Student: The target is a bacterial nuclear transport factor 2 family protein: MNPNPSKLRTRARQWGLLAACALALAACGSRTTRPDVAPTSPRLAPEEAVKQRALKRWDLLIERKFDEAYALLSPGYREVHPQDAYTKSMKDRPVQWTRVLFQGVECESDRCTVEIQVNAQFQMPVMRVGTVDALNVVTESWILSDGEWYLVPSTDR

The starting minibinder is: MIEEFEIDDLIIEIESKQDGKDFQLRVKYKYYDFILRVTFDDDDTESFLYYLLKIVKYVLKYFP

In silico complex, binder last:
Amino acid sequence: MNPNPSKLRTRARQWGLLAACALALAACGSRTTRPDVAPTSPRLAPEEAVKQRALKRWDLLIERKFDEAYALLSPGYREVHPQDAYTKSMKDRPVQWTRVLFQGVECESDRCTVEIQVNAQFQMPVMRVGTVDALNVVTESWILSDGEWYLVPSTDR
Amino acid sequence: MIEEFEIDDLIIEIESKQDGKDFQLRVKYKYYDFILRVTFDDDDTESFLYYLLKIVKYVLKYFP
């Protein structure tokens, strides 16, 4: 178990006596030798950073700005899926995403899982079906790569 | 993979809304838990089951 300061705040129950002076002395040693997330400037916690990028990506999808959404996909995905092919694929999907609502995020090390409720409308290829409105909670995998969080798209295709 | 649909663990809850043209489906399959609202243009309930599976497969293919 690697207890860092952000986990310490999250798992204060595990070390509830860390406020004691003796623990502070040990924490001083730990703080000086092993700062887990002590950046020289303020920055977002991983969960908040991923949440902002995930919601940004869905805003772009709702606005059908697929070229901009492509930049949030992992470098590995982009190496084998050119932007113009991605954009055409997304444009050709018979779906209009209409609304999203953040559900939660959990991060471990360099990976996060995000859940987002998504509303969409589908255009069906069957004339007898008028409208299909859909609601689903999408689960997304995000990875840290070169200091930024990226979506690893599902390979269900 | 999108050509295959496992029957195990598939649960579809269906509620007919009004005159049999509006349906609300809750589809649970693996990690999916969809709520779908489907409106048919006419009152053709004979084709309902046939279209149900096509709609579910189509939504699963394109939603994410």

Tutor: All structures and outcomes here are computed, so each verdict rests on a predicted score rather than an experiment.

Student: What does Y32V/R37M do to the binder?

Tutor: Both sit in strand 4, where Y32 grazes target D156 and R37 pairs backbones with target D133. The pair is predicted to be neutral and is not kept. V32 has no lasting contact, while M37 retains the backbone bond, which needs no particular side chain.

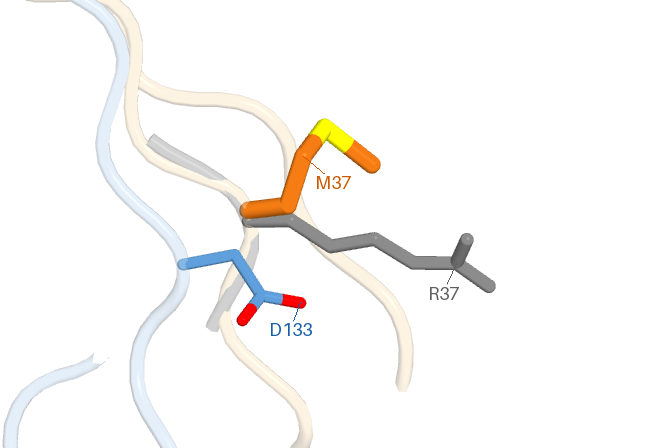
R37M beside target D133, with old side chains gray, new ones orange and target residues blue. Each close-up shows one of several predicted models, with close polar atoms joined by dashes; a bond that most other predictions lack is treated as absent in the text.

Student: And V59G, in helix 1?

Tutor: V59 rests against target F122. Predicted affinity falls, and no reliable binding arrangement emerges. Glycine probably costs both a nonpolar contact and some helix stability.

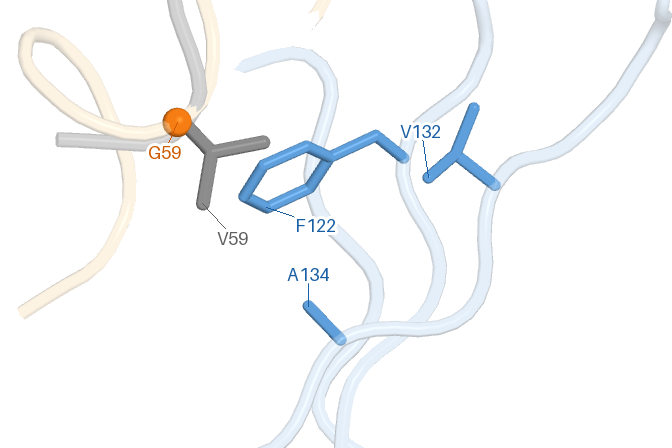
V59G with target F122, V132 and A134.

Student: What about L36K/T39Q/D41W?

Tutor: L36 lies against target A134, T39 pairs backbones with target G130 and T131, and loop residue D41 touches and pairs backbones with target R128. Computed binding goes down, with the binder's placement uncertain. Putting a charge against A134 may be costly, but the three changes cannot be separated.

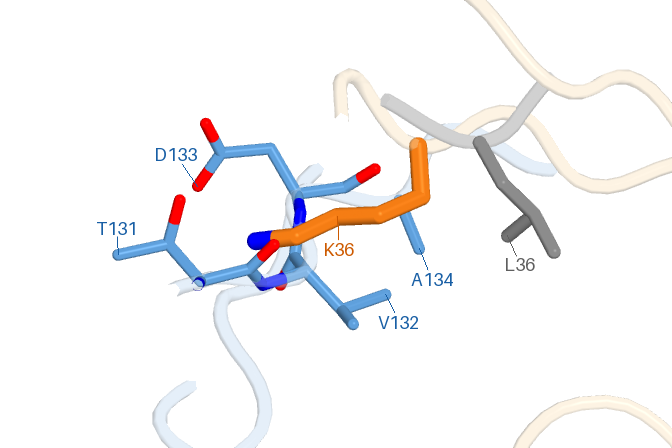
L36K, overlaid on the earlier pose, with target T131, V132, D133 and A134.

Student: How does Y32Q/P64Q fare?

Tutor: Y32 skims target D156, and the terminal P64 brushes target R93 and W97. Predicted affinity rises, making this the running best. Q32 has no persistent contact, but Q64 hydrogen-bonds to R93 through backbone and meets target V138, while binder I35 gains contact with target L135. A better seated tail could explain it, though neither change is tested alone.

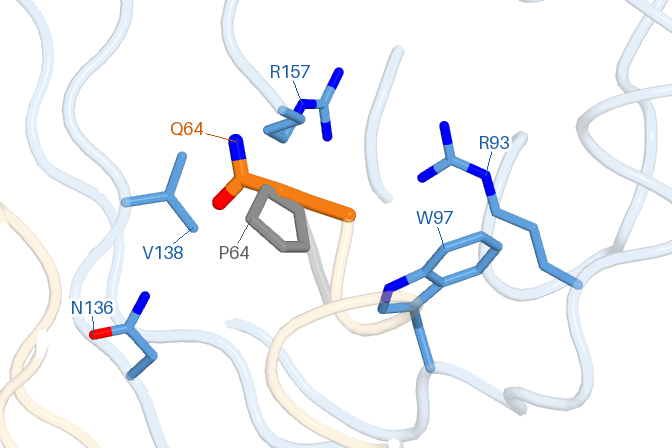
P64Q with target R93, W97, N136, V138 and R157.

Student: What happens with L36N/S47T?

Tutor: L36 covers target A134, and loop residue S47 just reaches target R128. The design is far inferior by the score and has no dependable pose. Both polar replacements for L36 accompany losses, suggesting a need for a nonpolar side chain, although each comes with other changes.

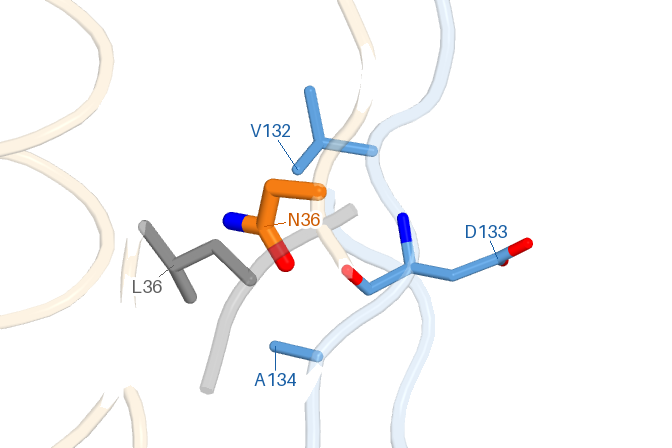
L36N with target V132, D133 and A134.

Student: And V59K?

Tutor: This replaces the valine against target F122 and is predicted to be deleterious. K59 touches target P94, F122 and M124 and hydrogen-bonds to the backbone of Q123, but the binder shifts. Its L52 and L60 gain contacts, while I55 loses target V129 and V132, and Y58 loses M124. A long, charged side chain seems to displace the helix.

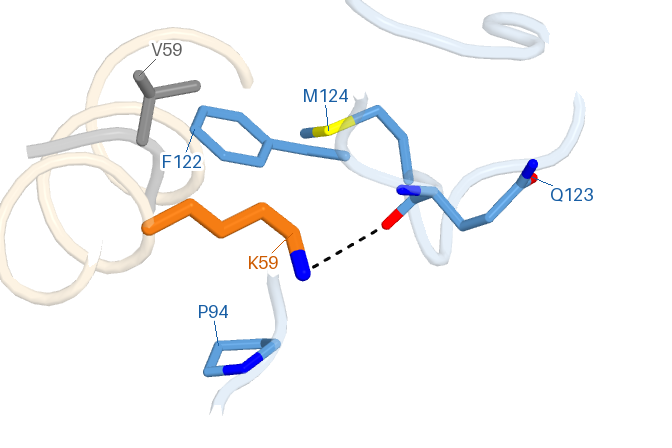
V59K, with the old binder overlaid on the new pose, near target P94, F122, Q123 and M124.

Student: What does Y58I do?

Tutor: Y58, in the helix, contacts target P94, F122, M124 and P125. Computed binding goes up, and this becomes the running best. I58 gives up P94 but keeps the others, so a compact nonpolar side chain may fit this greasy patch more comfortably.

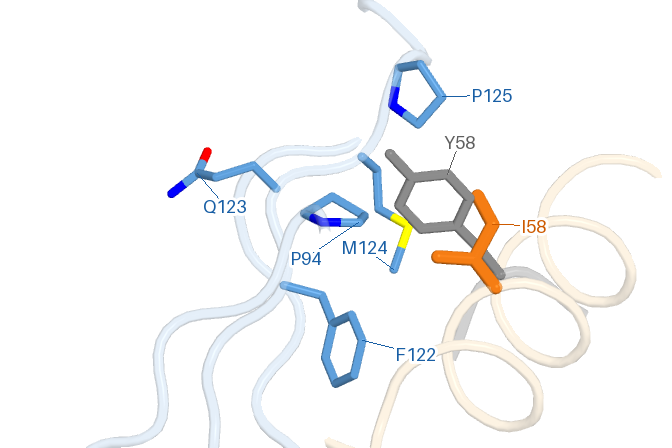
Y58I with target P94, F122, Q123, M124 and P125.

Student: How about D41A/F63Y?

Tutor: D41 leans on target R128 and bonds to its backbone. F63, in the tail, nestles among target V118, A120, F122, A134, N136 and V138. Predicted affinity falls. A41 retains only the backbone bond, while Y63 keeps its neighbors and adds hydrogen bonds to the backbones of V118 and N136. These may not repay the cost of burying a hydroxyl, or losing the aspartate may be responsible.

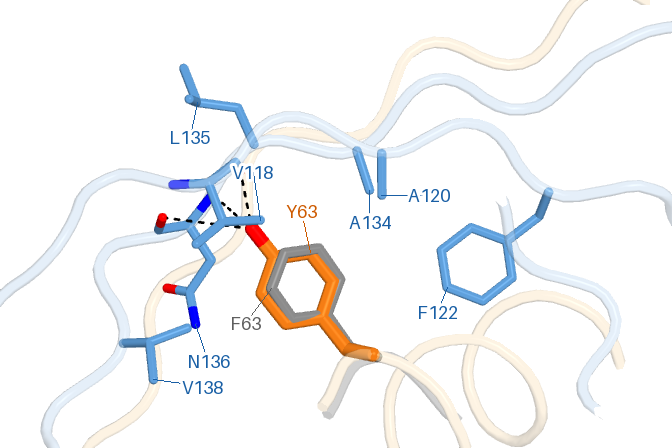
F63Y with target V118, A120, F122, A134, L135, N136 and V138.

Student: And D41K/K54E/I58F?

Tutor: D41 holds target R128, helix residue K54 has no regular partner, and I58 meets target F122, M124 and P125. Computed binding is about level, so the running best stands. K41 trades R128 for target G130, E54 grazes M124, and F58 adds target P94. Gains and losses may cancel.

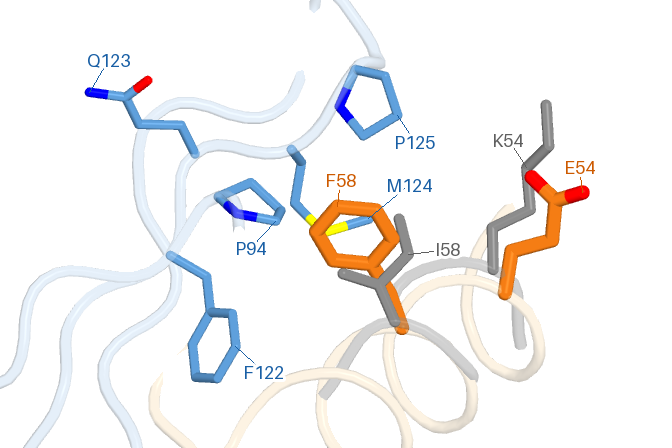
I58F and K54E with target P94, F122, Q123, M124 and P125.

Student: What comes of D41R/V59L?

Tutor: D41 sits against target R128, and V59 against target F122. The design is inferior by the score. R41 keeps R128 and adds contacts with target M127, V129 and G130, while L59 still touches F122, so the contacts don't explain the loss. Repulsion between arginines or crowding by leucine is possible.

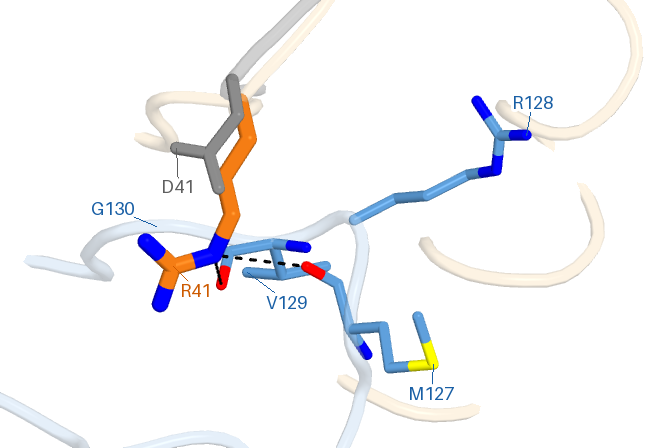
D41R with target M127, R128, V129 and G130.

Student: And Q64D?

Tutor: Q64 has a backbone hydrogen bond with target R93 and touches target V138. Predicted affinity holds steady, and glutamine stays. D64 loses the R93 bond, keeps V138 and reaches target W58, suggesting that the terminus can settle in more than one way.

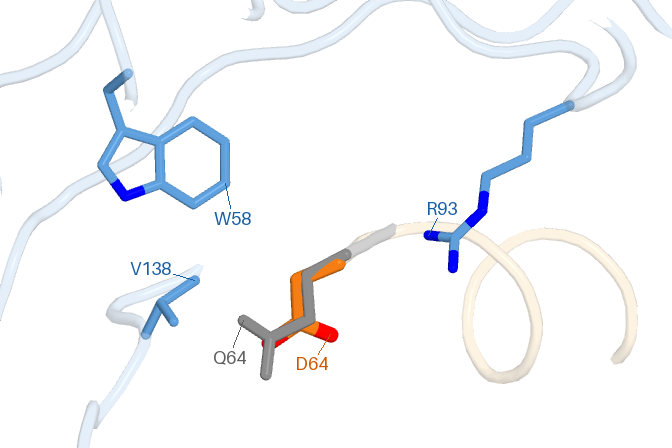
Q64D, with the old binder overlaid on the new pose, near target W58, R93 and V138.

Student: What about F34Y/F48E/Y51E?

Tutor: Strand residue F34 lies on target N136. In the helix, F48 has no stable target partner and Y51 touches target V126. The trio is predicted to be beneficial and becomes the running best. Y34 and E51 keep those contacts, and E48 brushes target R128. Binder D44 gains a backbone hydrogen bond with R128, and F63 reaches target L135. Extra negative charge near the arginine plausibly helps, though no single change can be credited.

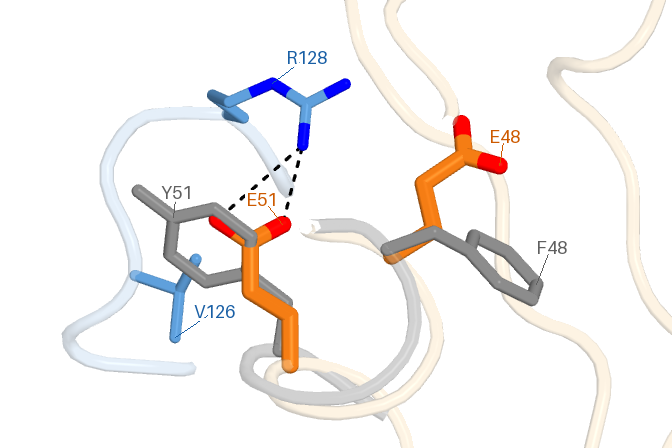
Y51E and F48E with target V126 and R128.

Student: How does E15V/L53V do?

Tutor: Neither E15, in strand 2, nor L53, in the helix, consistently touches the target. The design is superior by the score and is the new running best. The valines make no lasting target contact either, so the interface offers no explanation. An effect on the binder's own fold is conceivable.

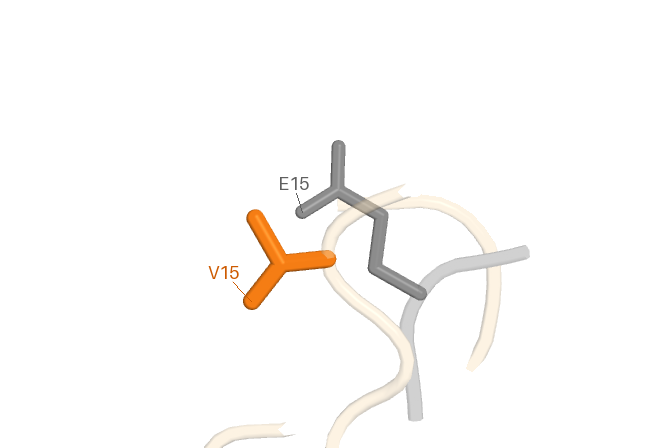
E15V, with no target residue close enough to show.

Student: And K17S/K54I?

Tutor: These lysines, in strand 2 and the helix, have no regular target contact. Computed binding is essentially unchanged, and the pair is set aside. Their replacements also stay clear of the target, which may be why they matter little.

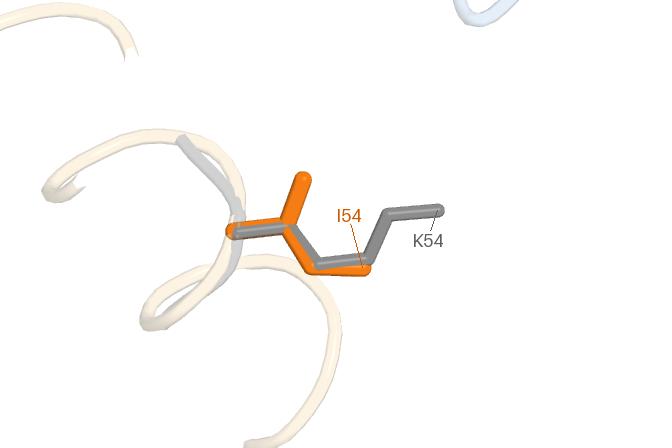
K54I, with the old binder overlaid on the new pose and no target residue near enough to show.

Student: What does T39D/K54D do?

Tutor: T39 pairs backbones with target G130 and T131 and has a further hydrogen bond to T131, while K54 has no partner. The result is predicted to be neutral, leaving the running best in place. D54 stays unengaged, and D39 loses the extra bond but preserves the pairing, which is probably what counts.

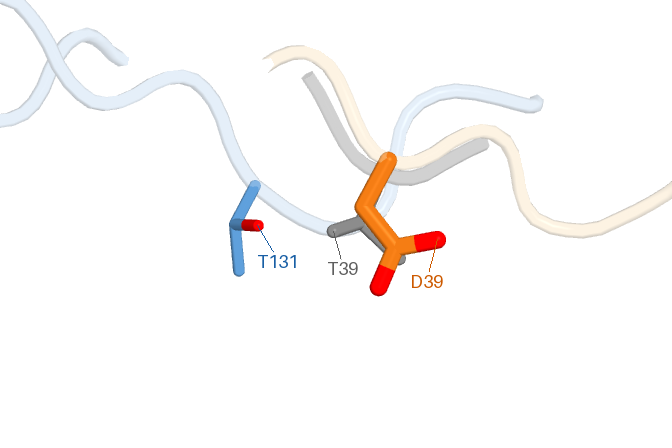
T39D beside target T131.

Student: And F40H/L60F?

Tutor: F40, in strand 4, rests on target R128 and V129, while helix residue L60 makes no sustained target contact. Predicted affinity falls sharply. H40 keeps both neighbors and F60 finds none. Binder L36 gains target V132, but D33 and T39 lose hydrogen bonds to target N136 and T131, and E51 loses contact with R128. A more polar ring at 40 or extra bulk at 60 may disturb how the binder sits.

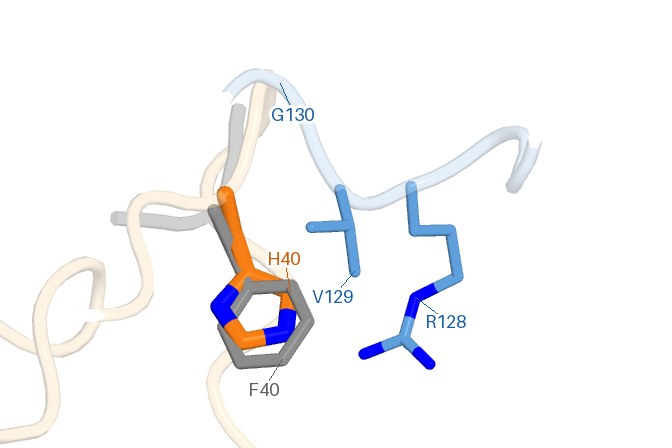
F40H with target R128, V129 and G130.

Student: Which design is best overall?

Tutor: The one carrying E15V/Y32Q/F34Y/F48E/Y51E/L53V/Y58I/P64Q, which has a confidently modelled interface and far better predicted binding than the start: MIEEFEIDDLIIEIVSKQDGKDFQLRVKYKYQDYILRVTFDDDDTESELYELVKIVKIVLKYFQ

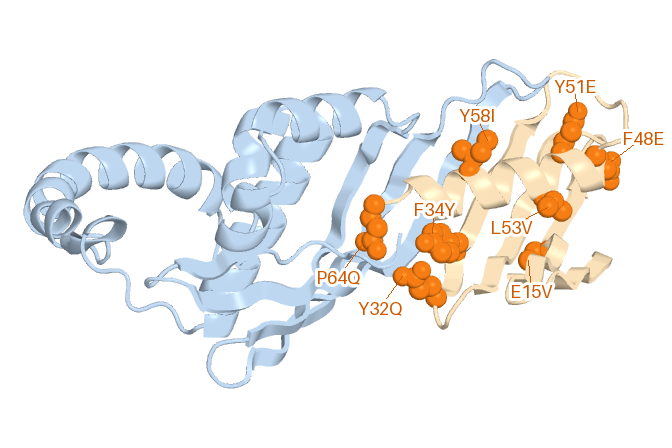
The final complex, with the target pale blue, the binder pale orange and side chains that differ from the start as orange spheres.

Student: So what does this target want from a binder?

Tutor: The predictions favor a strand that pairs with the target's edge from R128 to L135, through binder positions 35, 37, 39 and 41. These are backbone bonds, and 37 and 39 tolerate some substitution. Between them, they favor nonpolar L36, V38 and F40 against target A134, V132 and V129.

On the helix, they favor compact nonpolar residues, I55, I58 and V59, over target F122 and M124. In the tail, F63 fills the mostly hydrophobic site around target V118, A120 and V138, with Y62 and Q64 beside target R93. Around target R128 they favor acidic residues, with binder D42 and E51 forming salt bridges and D41 and D44 adding hydrogen bonds.

The clearest things to avoid are glycine and lysine at 59. Polar residues at 36 or 40, tyrosine at 63, and leucine at 59 or phenylalanine at 60 are also suspect, though each appears only alongside other changes. Extra contacts alone do not ensure higher predicted affinity.